# Antibody substitutions against the ferric uptake regulation protein

This site on the ferric uptake regulation protein of Gammaproteobacteria poses a mixed chemical problem. Its helices and loops carry many carboxylates, interspersed with basic and nonpolar side chains, and a binder must compensate for the water it strips from the charged groups. All structures and binding effects described here are computed, and none has been measured.

Target sequence: MTRNVPRKNLQAVGLKVTQPRLSIFRVLAQSSERHLSADDIHLKLAADDNEIPLATIYRVLTQFEQAGLVTRHNFESGHSVFELDSGDHHDHMICIDTGEVIEFVNEDIERLQEEVVRSAGYELIDHSLVLYVRKRH

Starting antibody Fv: VH: EVQLQQSGAELVKPGASVKLSCTASGFNIVTNQIHWVKQRPEQGLEWIGRISPILGQVRYDPKFQGKATITADTSSNSAYLQVSSLTSEDTAVYYCARPHKLRRALLYWGQGTSVTVSS VL: DIQMTQTTSSLSASLGDRVTISCRASQDISKKLNWYQQKPDGTVKLLIYYASSVLSGVPSRFSGSGSGTDYSLTISNLEQEDVATYFCQQHYNELLTFGGGTKLEIK

Here is the predicted structure of the unmutated complex.
Amino acid sequence: MTRNVPRKNLQAVGLKVTQPRLSIFRVLAQSSERHLSADDIHLKLAADDNEIPLATIYRVLTQFEQAGLVTRHNFESGHSVFELDSGDHHDHMICIDTGEVIEFVNEDIERLQEEVVRSAGYELIDHSLVLYVRKRH
Amino acid sequence: EVQLQQSGAELVKPGASVKLSCTASGFNIVTNQIHWVKQRPEQGLEWIGRISPILGQVRYDPKFQGKATITADTSSNSAYLQVSSLTSEDTAVYYCARPHKLRRALLYWGQGTSVTVSS
Amino acid sequence: DIQMTQTTSSLSASLGDRVTISCRASQDISKKLNWYQQKPDGTVKLLIYYASSVLSGVPSRFSGSGSGTDYSLTISNLEQEDVATYFCQQHYNELLTFGGGTKLEIK
Repeated sequence: MTRNVPRKNLQAVGLKVTQPRLSIFRVLAQSSERHLSADDIHLKLAADDNEIPLATIYRVLTQFEQAGLVTRHNFESGHSVFELDSGDHHDHMICIDTGEVIEFVNEDIERLQEEVVRSAGYELIDHSLVLYVRKRH
Repeated sequence: EVQLQQSGAELVKPGASVKLSCTASGFNIVTNQIHWVKQRPEQGLEWIGRISPILGQVRYDPKFQGKATITADTSSNSAYLQVSSLTSEDTAVYYCARPHKLRRALLYWGQGTSVTVSS
Repeated sequence: DIQMTQTTSSLSASLGDRVTISCRASQDISKKLNWYQQKPDGTVKLLIYYASSVLSGVPSRFSGSGSGTDYSLTISNLEQEDVATYFCQQHYNELLTFGGGTKLEIK
């Protein structure tokens, strides 16, 4: 990632560039894990000697969500994770034993969702599908 | 209203490079892919590649690796296609396109930019 | 690489006809196939995605079918505005590959 991408992305969505916003954006962009909680971000910043209070991280993530930069996922009650919105649609499986998040797209599921919505007299604009799973033996 | 506005026609010499622009209105390109498609005169469509501007990730068809360079400037809400070492085979109309939000299909298309490579 | 073949490059038909345009993939693409219309002025429109799903706003005379390697676009009750070139396109892998196109004319 070039060093100007985070700054330009914030400006593009009408957000003033601040050090907390840049730092949090970089954690989301550079992490090998695509789905991070506010606590995950806090830990990663603290490991880099960057002390950003958890309340500030939540506020920045909410601002990013409102600006369309991130998507919030509430995979379990009271547990939110965030990812940058890359423009690729995907759905999620959550392993209930490990907490692993698995991205997937199944076009037959996508088509059936559209058919259900259309037969009810509506046009599908967006959706979110989460499957809670367990490893099979 | 979603629109993709492309730069004007180009007449260029062999061996040069050309940089084409695609400016979005009605959406931010930051969180949307922009694709580029080539069409030679009297021929079909060829996919060149795509960019995901939020991470700066680009994927190319192998035929265009090293020939085409796709970039984005999210501050100007624009994507760019640079074609290098131009030959007569690069004479074409070049389209930019954005996929549907939920479908793996190119829904919104620019008007195309004509590039003519002539000695 | 996945090759997409439209064996008919040009097709002539009369108003009101039923026309079928064929598209063959070099391997199974699991219905990950779209159809596009390019008008003579160069304007490109998506018609059909996932082999048979018709985009909202596309006339009901357009339909798609197929699976595996063999796909088709059908236009029932052909109209003058349907004069265009029709392209299939696969998205089974990370690459997007178009067929060569089928130019439809009214005689």

HC and LC mark the antibody's heavy and light chains; residues without a prefix belong to the target. Numbering runs sequentially along each chain.

## 1. LC Y49K

LC Y49K ranks far worse than the starting design. The framework tyrosine hydrogen-bonds to E114, whereas the lysine variant has no reliable binding pose. Lysine could pair with glutamate in principle, so the result suggests that opposite charge alone cannot replace the ring and its hydroxyl.

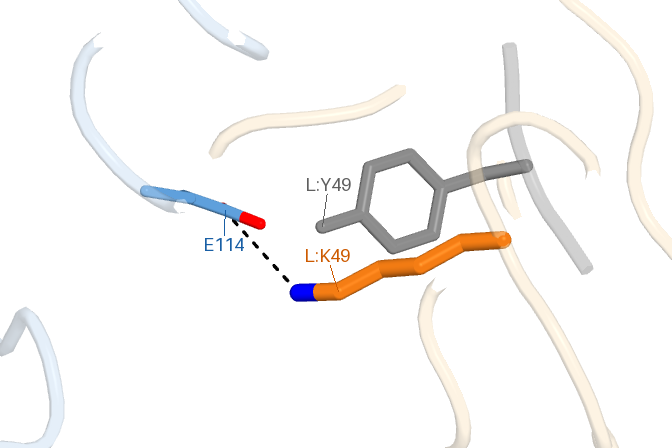
LC Y49K near target E114, with the old side chain gray, the new one orange and target residues blue. Only one of the repeated predictions is pictured each time, with dashes for its possible hydrogen bonds; the description keeps to bonds found in a majority of the models.

## 2. HC I54K

With HC I54K, the modelled interaction gets much weaker. This CDR-H2 isoleucine rests against F25, L84, D85 and S86, while its backbone hydrogen-bonds to N9. The variant cannot be placed with confidence, plausibly because burying a charge beside F25 and L84 is costly.

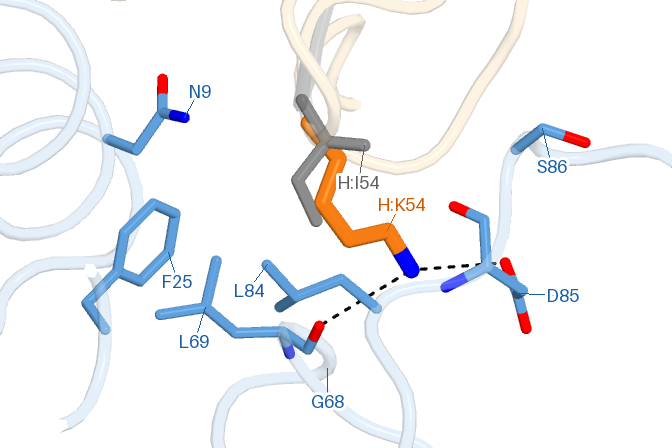
HC I54K among target N9, F25, L84, D85 and S86.

## 3. HC L102P

HC L102P is predicted to diminish binding sharply. The CDR-H3 leucine lies against H89, L124, D126 and H127, and no dependable pose emerges with proline. Its shorter reach and constrained backbone may disturb both the packing and the loop's shape.

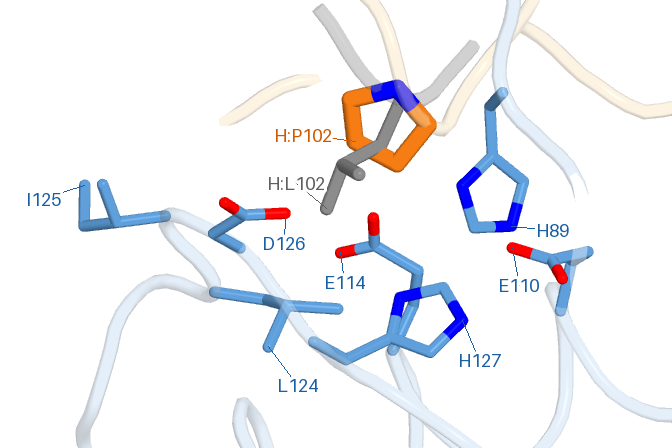
HC L102P beside target H89, L124, D126 and H127.

## 4. LC Y50D

LC Y50D ranks worse. The CDR-L2 tyrosine covers E107, D108 and R111 and hydrogen-bonds to D108. Aspartate instead puts a negative charge near E107, probably adding repulsion to the loss of aromatic surface.

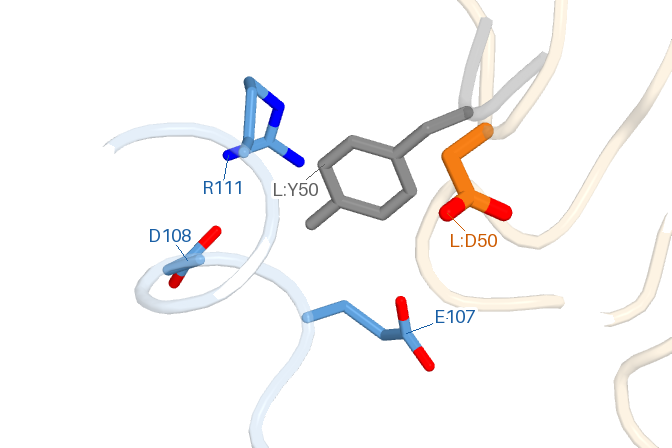
LC Y50D facing target E107, D108 and R111.

## 5. HC Q33E

HC Q33E leaves the ranking about unchanged and is not kept. The CDR-H1 glutamine hydrogen-bonds to D88, whereas glutamate sets a like charge beside it. That exchange looks unfavorable, so the contacts do not explain the tolerance.

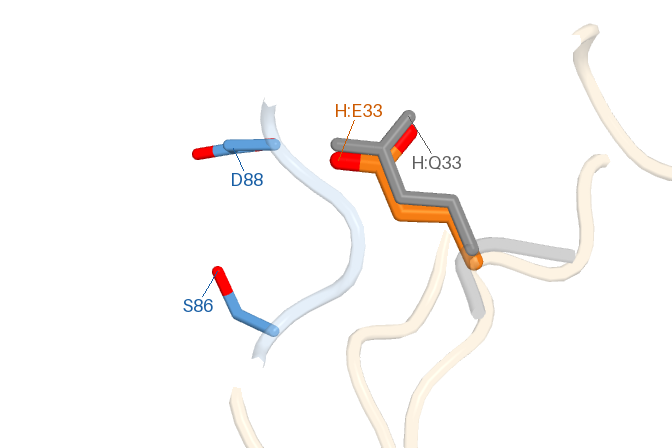
HC Q33E near target S86 and D88.

## 6. LC S53Y

LC S53Y ranks about level with the running best, still the starting design. The CDR-L2 serine only grazes R111, while tyrosine packs against it. However, LC Y50 loses its hydrogen bond and packing with D108, which may cancel the gain. The substitution is dropped.

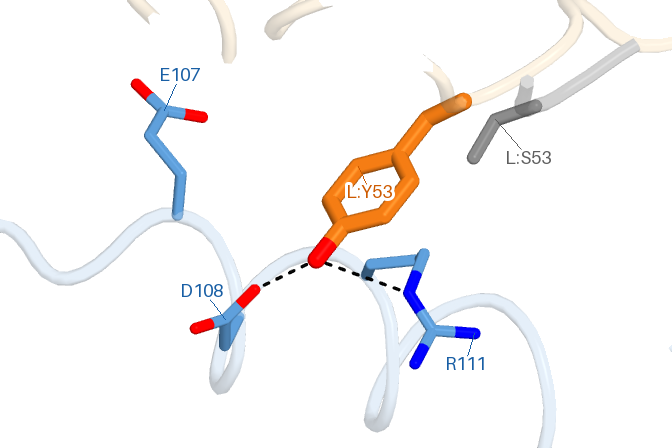
LC S53Y alongside target E107, D108 and R111.

## 7. HC V30T

HC V30T makes the modelled interaction far weaker. The CDR-H1 valine sits against N9, and the threonine variant yields no trustworthy pose. The two side chains are similar in shape, so this position appears to prefer a methyl group to a hydroxyl, though the contacts hardly explain so large an effect.

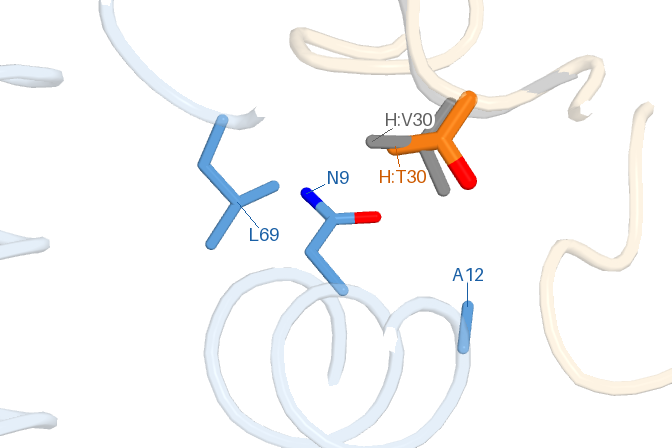
HC V30T near target N9, A12 and L69.

## 8. HC N28I + HC S52G + HC L102I

The combination HC N28I + HC S52G + HC L102I ranks worse. HC I28 keeps a faint contact with A12 but not V13, and HC G52 gives up a marginal one with S86. HC I102 merely brushes the surface where leucine packs, suggesting that branching matters there.

Elsewhere, HC V30 shifts from N9 to A12, HC P53 gains packing with S86 and G87, and HC T31 loses its D85 contact and backbone hydrogen bond to G87. The decline cannot be assigned to one substitution.

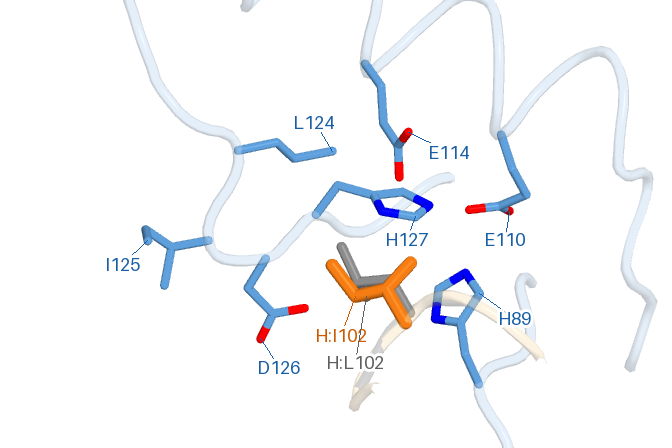
HC L102I beside target H89, L124, D126 and H127.

## 9. HC I54T

HC I54T is predicted to diminish binding greatly. Threonine retains isoleucine's branching but offers less hydrocarbon to F25 and L84, and no reliable pose results. Together with the lysine trial, this points to a need for nonpolar bulk.

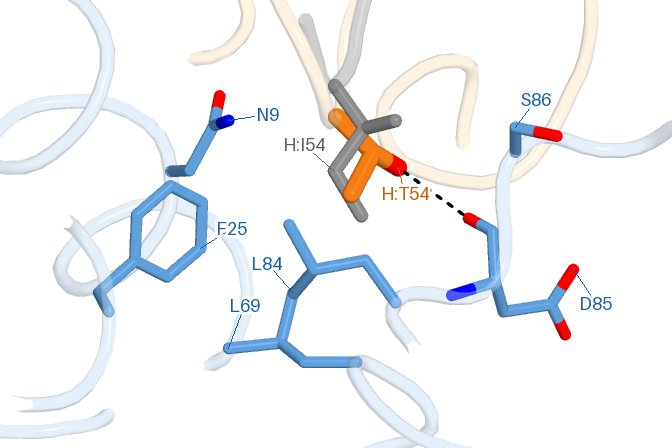
HC I54T among target N9, F25, L84, D85 and S86.

## 10. HC N28R

HC N28R ranks better and becomes the running best. The CDR-H1 asparagine scarcely reaches A12 and V13, whereas arginine hydrogen-bonds to the A12 backbone and leans on V13. No salt bridge appears at this position, so length and hydrogen-bond donation are the likely advantages. Farther away, HC K101 adds packing against D126, and LC K32 loses its packing with E107.

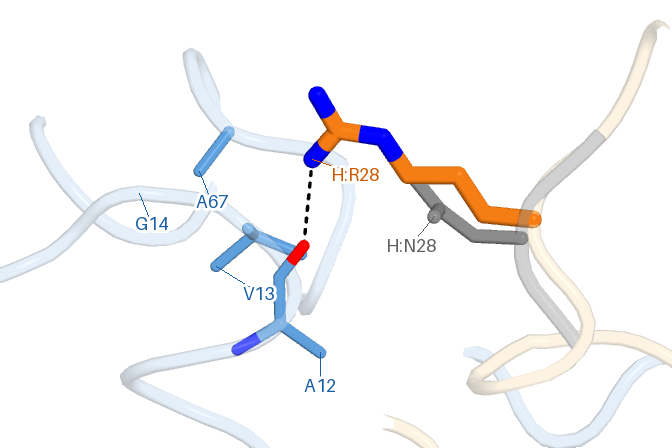
HC N28R near target A12, V13, G14 and A67.

## 11. HC P53L

Adding HC P53L makes the modelled interaction much weaker. The CDR-H2 proline lightly touches V5 and N9, and leucine only skims N9. HC V30 gains contact with L69, but framework HC D73 loses a salt bridge to K8. Proline may matter mainly by shaping the loop that presents HC I54.

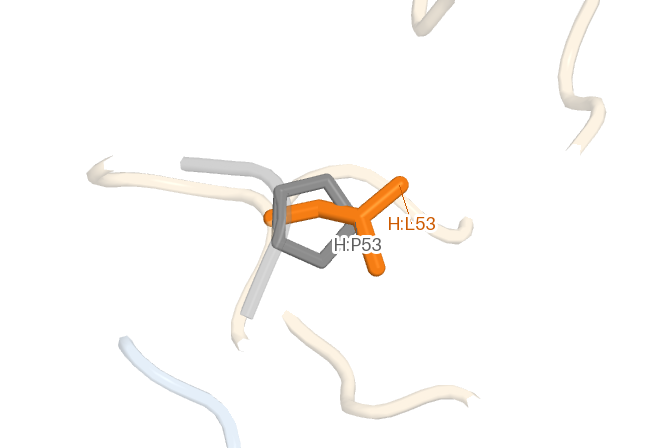
HC P53L, with no target residue close enough to be drawn.

## 12. HC V30S + HC L55Y + HC K101H

HC V30S + HC L55Y + HC K101H ranks far worse than the running best. Beforehand, HC V30 contacts N9, HC L55 contacts A29, and HC K101 forms a salt bridge with D126. Afterward, the pose is too uncertain to assign contacts. A hydroxyl at HC position 30 recalls trial 7, but the bulkier tyrosine or mostly neutral histidine could also contribute.

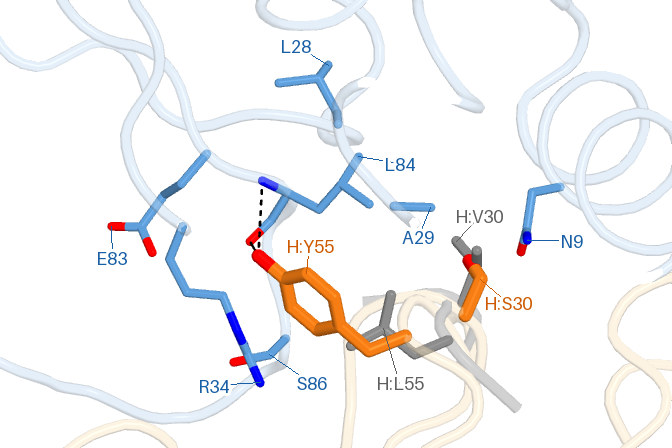
HC L55Y and HC V30S with target residues including N9, A29 and L84.

## 13. HC Q33H + HC K101R + LC Y50W

HC Q33H + HC K101R + LC Y50W is predicted to boost binding, and all three join HC N28R in the running best. HC H33 preserves the hydrogen bond to D88, adds one to the S86 backbone and packs against G87 and D88. HC R101 moves the salt bridge from D126 to D85 and also contacts G87. LC W50 lies across E110, R111 and E114, in place of tyrosine's E107, D108 and R111.

HC S52 gains a hydrogen bond to the S86 backbone, while HC V30 and HC D73 gain packing with L69 and K8, respectively. HC T31 loses its backbone bond to G87, and HC L102 its packing with L124 and H127. Fuller engagement of the D85–D88 loop and a broader ring on the helix may outweigh these losses, although no substitution is tested alone.

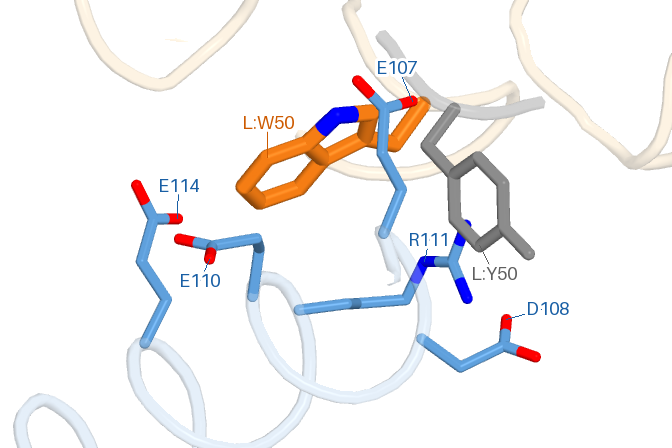
LC Y50W facing target E107, D108, E110, R111 and E114.

## 14. LC K32T

With LC K32T, the modelled interaction gets stronger, and the substitution is kept. Both lysine and threonine can rest against E107 from this CDR-L1 position, so the local contact explains little. The gains lie elsewhere: HC R104 hydrogen-bonds to the H89 backbone and packs against V105, and LC Y49 hydrogen-bonds to R118. Removing a long, positive side chain may let HC R104 settle onto the target.

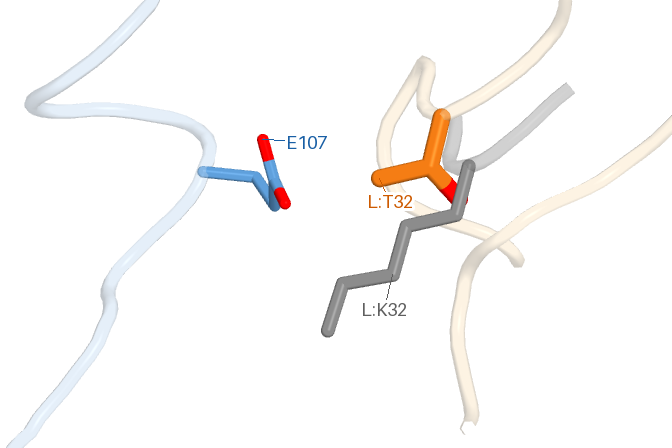
LC K32T beside target E107.

## The best design

The overall best carries HC N28R + HC Q33H + HC K101R + LC K32T + LC Y50W. It ranks far better than the start, and its interface is predicted with confidence.

Final sequence: VH: EVQLQQSGAELVKPGASVKLSCTASGFRIVTNHIHWVKQRPEQGLEWIGRISPILGQVRYDPKFQGKATITADTSSNSAYLQVSSLTSEDTAVYYCARPHRLRRALLYWGQGTSVTVSS VL: DIQMTQTTSSLSASLGDRVTISCRASQDISKTLNWYQQKPDGTVKLLIYWASSVLSGVPSRFSGSGSGTDYSLTISNLEQEDVATYFCQQHYNELLTFGGGTKLEIK

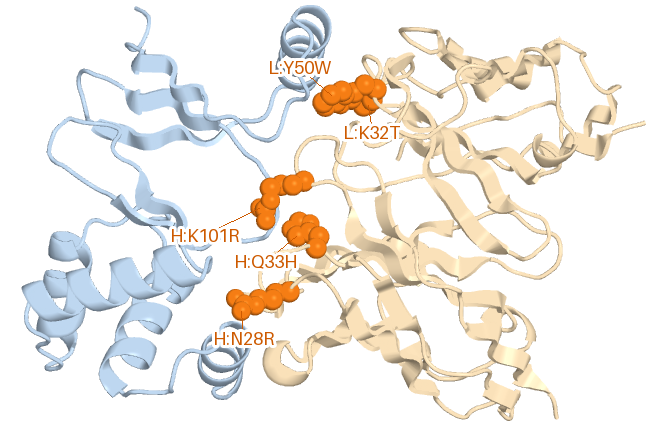
The whole final complex, with the target pale blue, the binder pale orange and side chains that differ from the start as orange spheres.

## What this target wants from a binder

The predictions favor nonpolar side chains at HC I54, against F25 and L84, and at HC V30, against N9 and L69. They also favor keeping HC P53, probably for loop shape, and HC L102 against H89 and L124. At HC position 28, arginine's reach appears useful.

On the acidic surface, the favored design pairs HC R101 with D85, HC R103 with E114 and HC R104 with E107, while HC H33 and HC S52 hydrogen-bond to the S86 backbone. Aromatic LC Y49 and LC W50 cover the helix bearing E114, and small, neutral threonine is preferred to lysine at LC position 32.

The predictions disfavor polar replacements at HC positions 30 and 54, proline at HC position 102 and a carboxylate at LC position 50. Positive charge needs the right location: despite the target's acidity, lysine at LC position 49 or HC position 54 is predicted to diminish binding severely.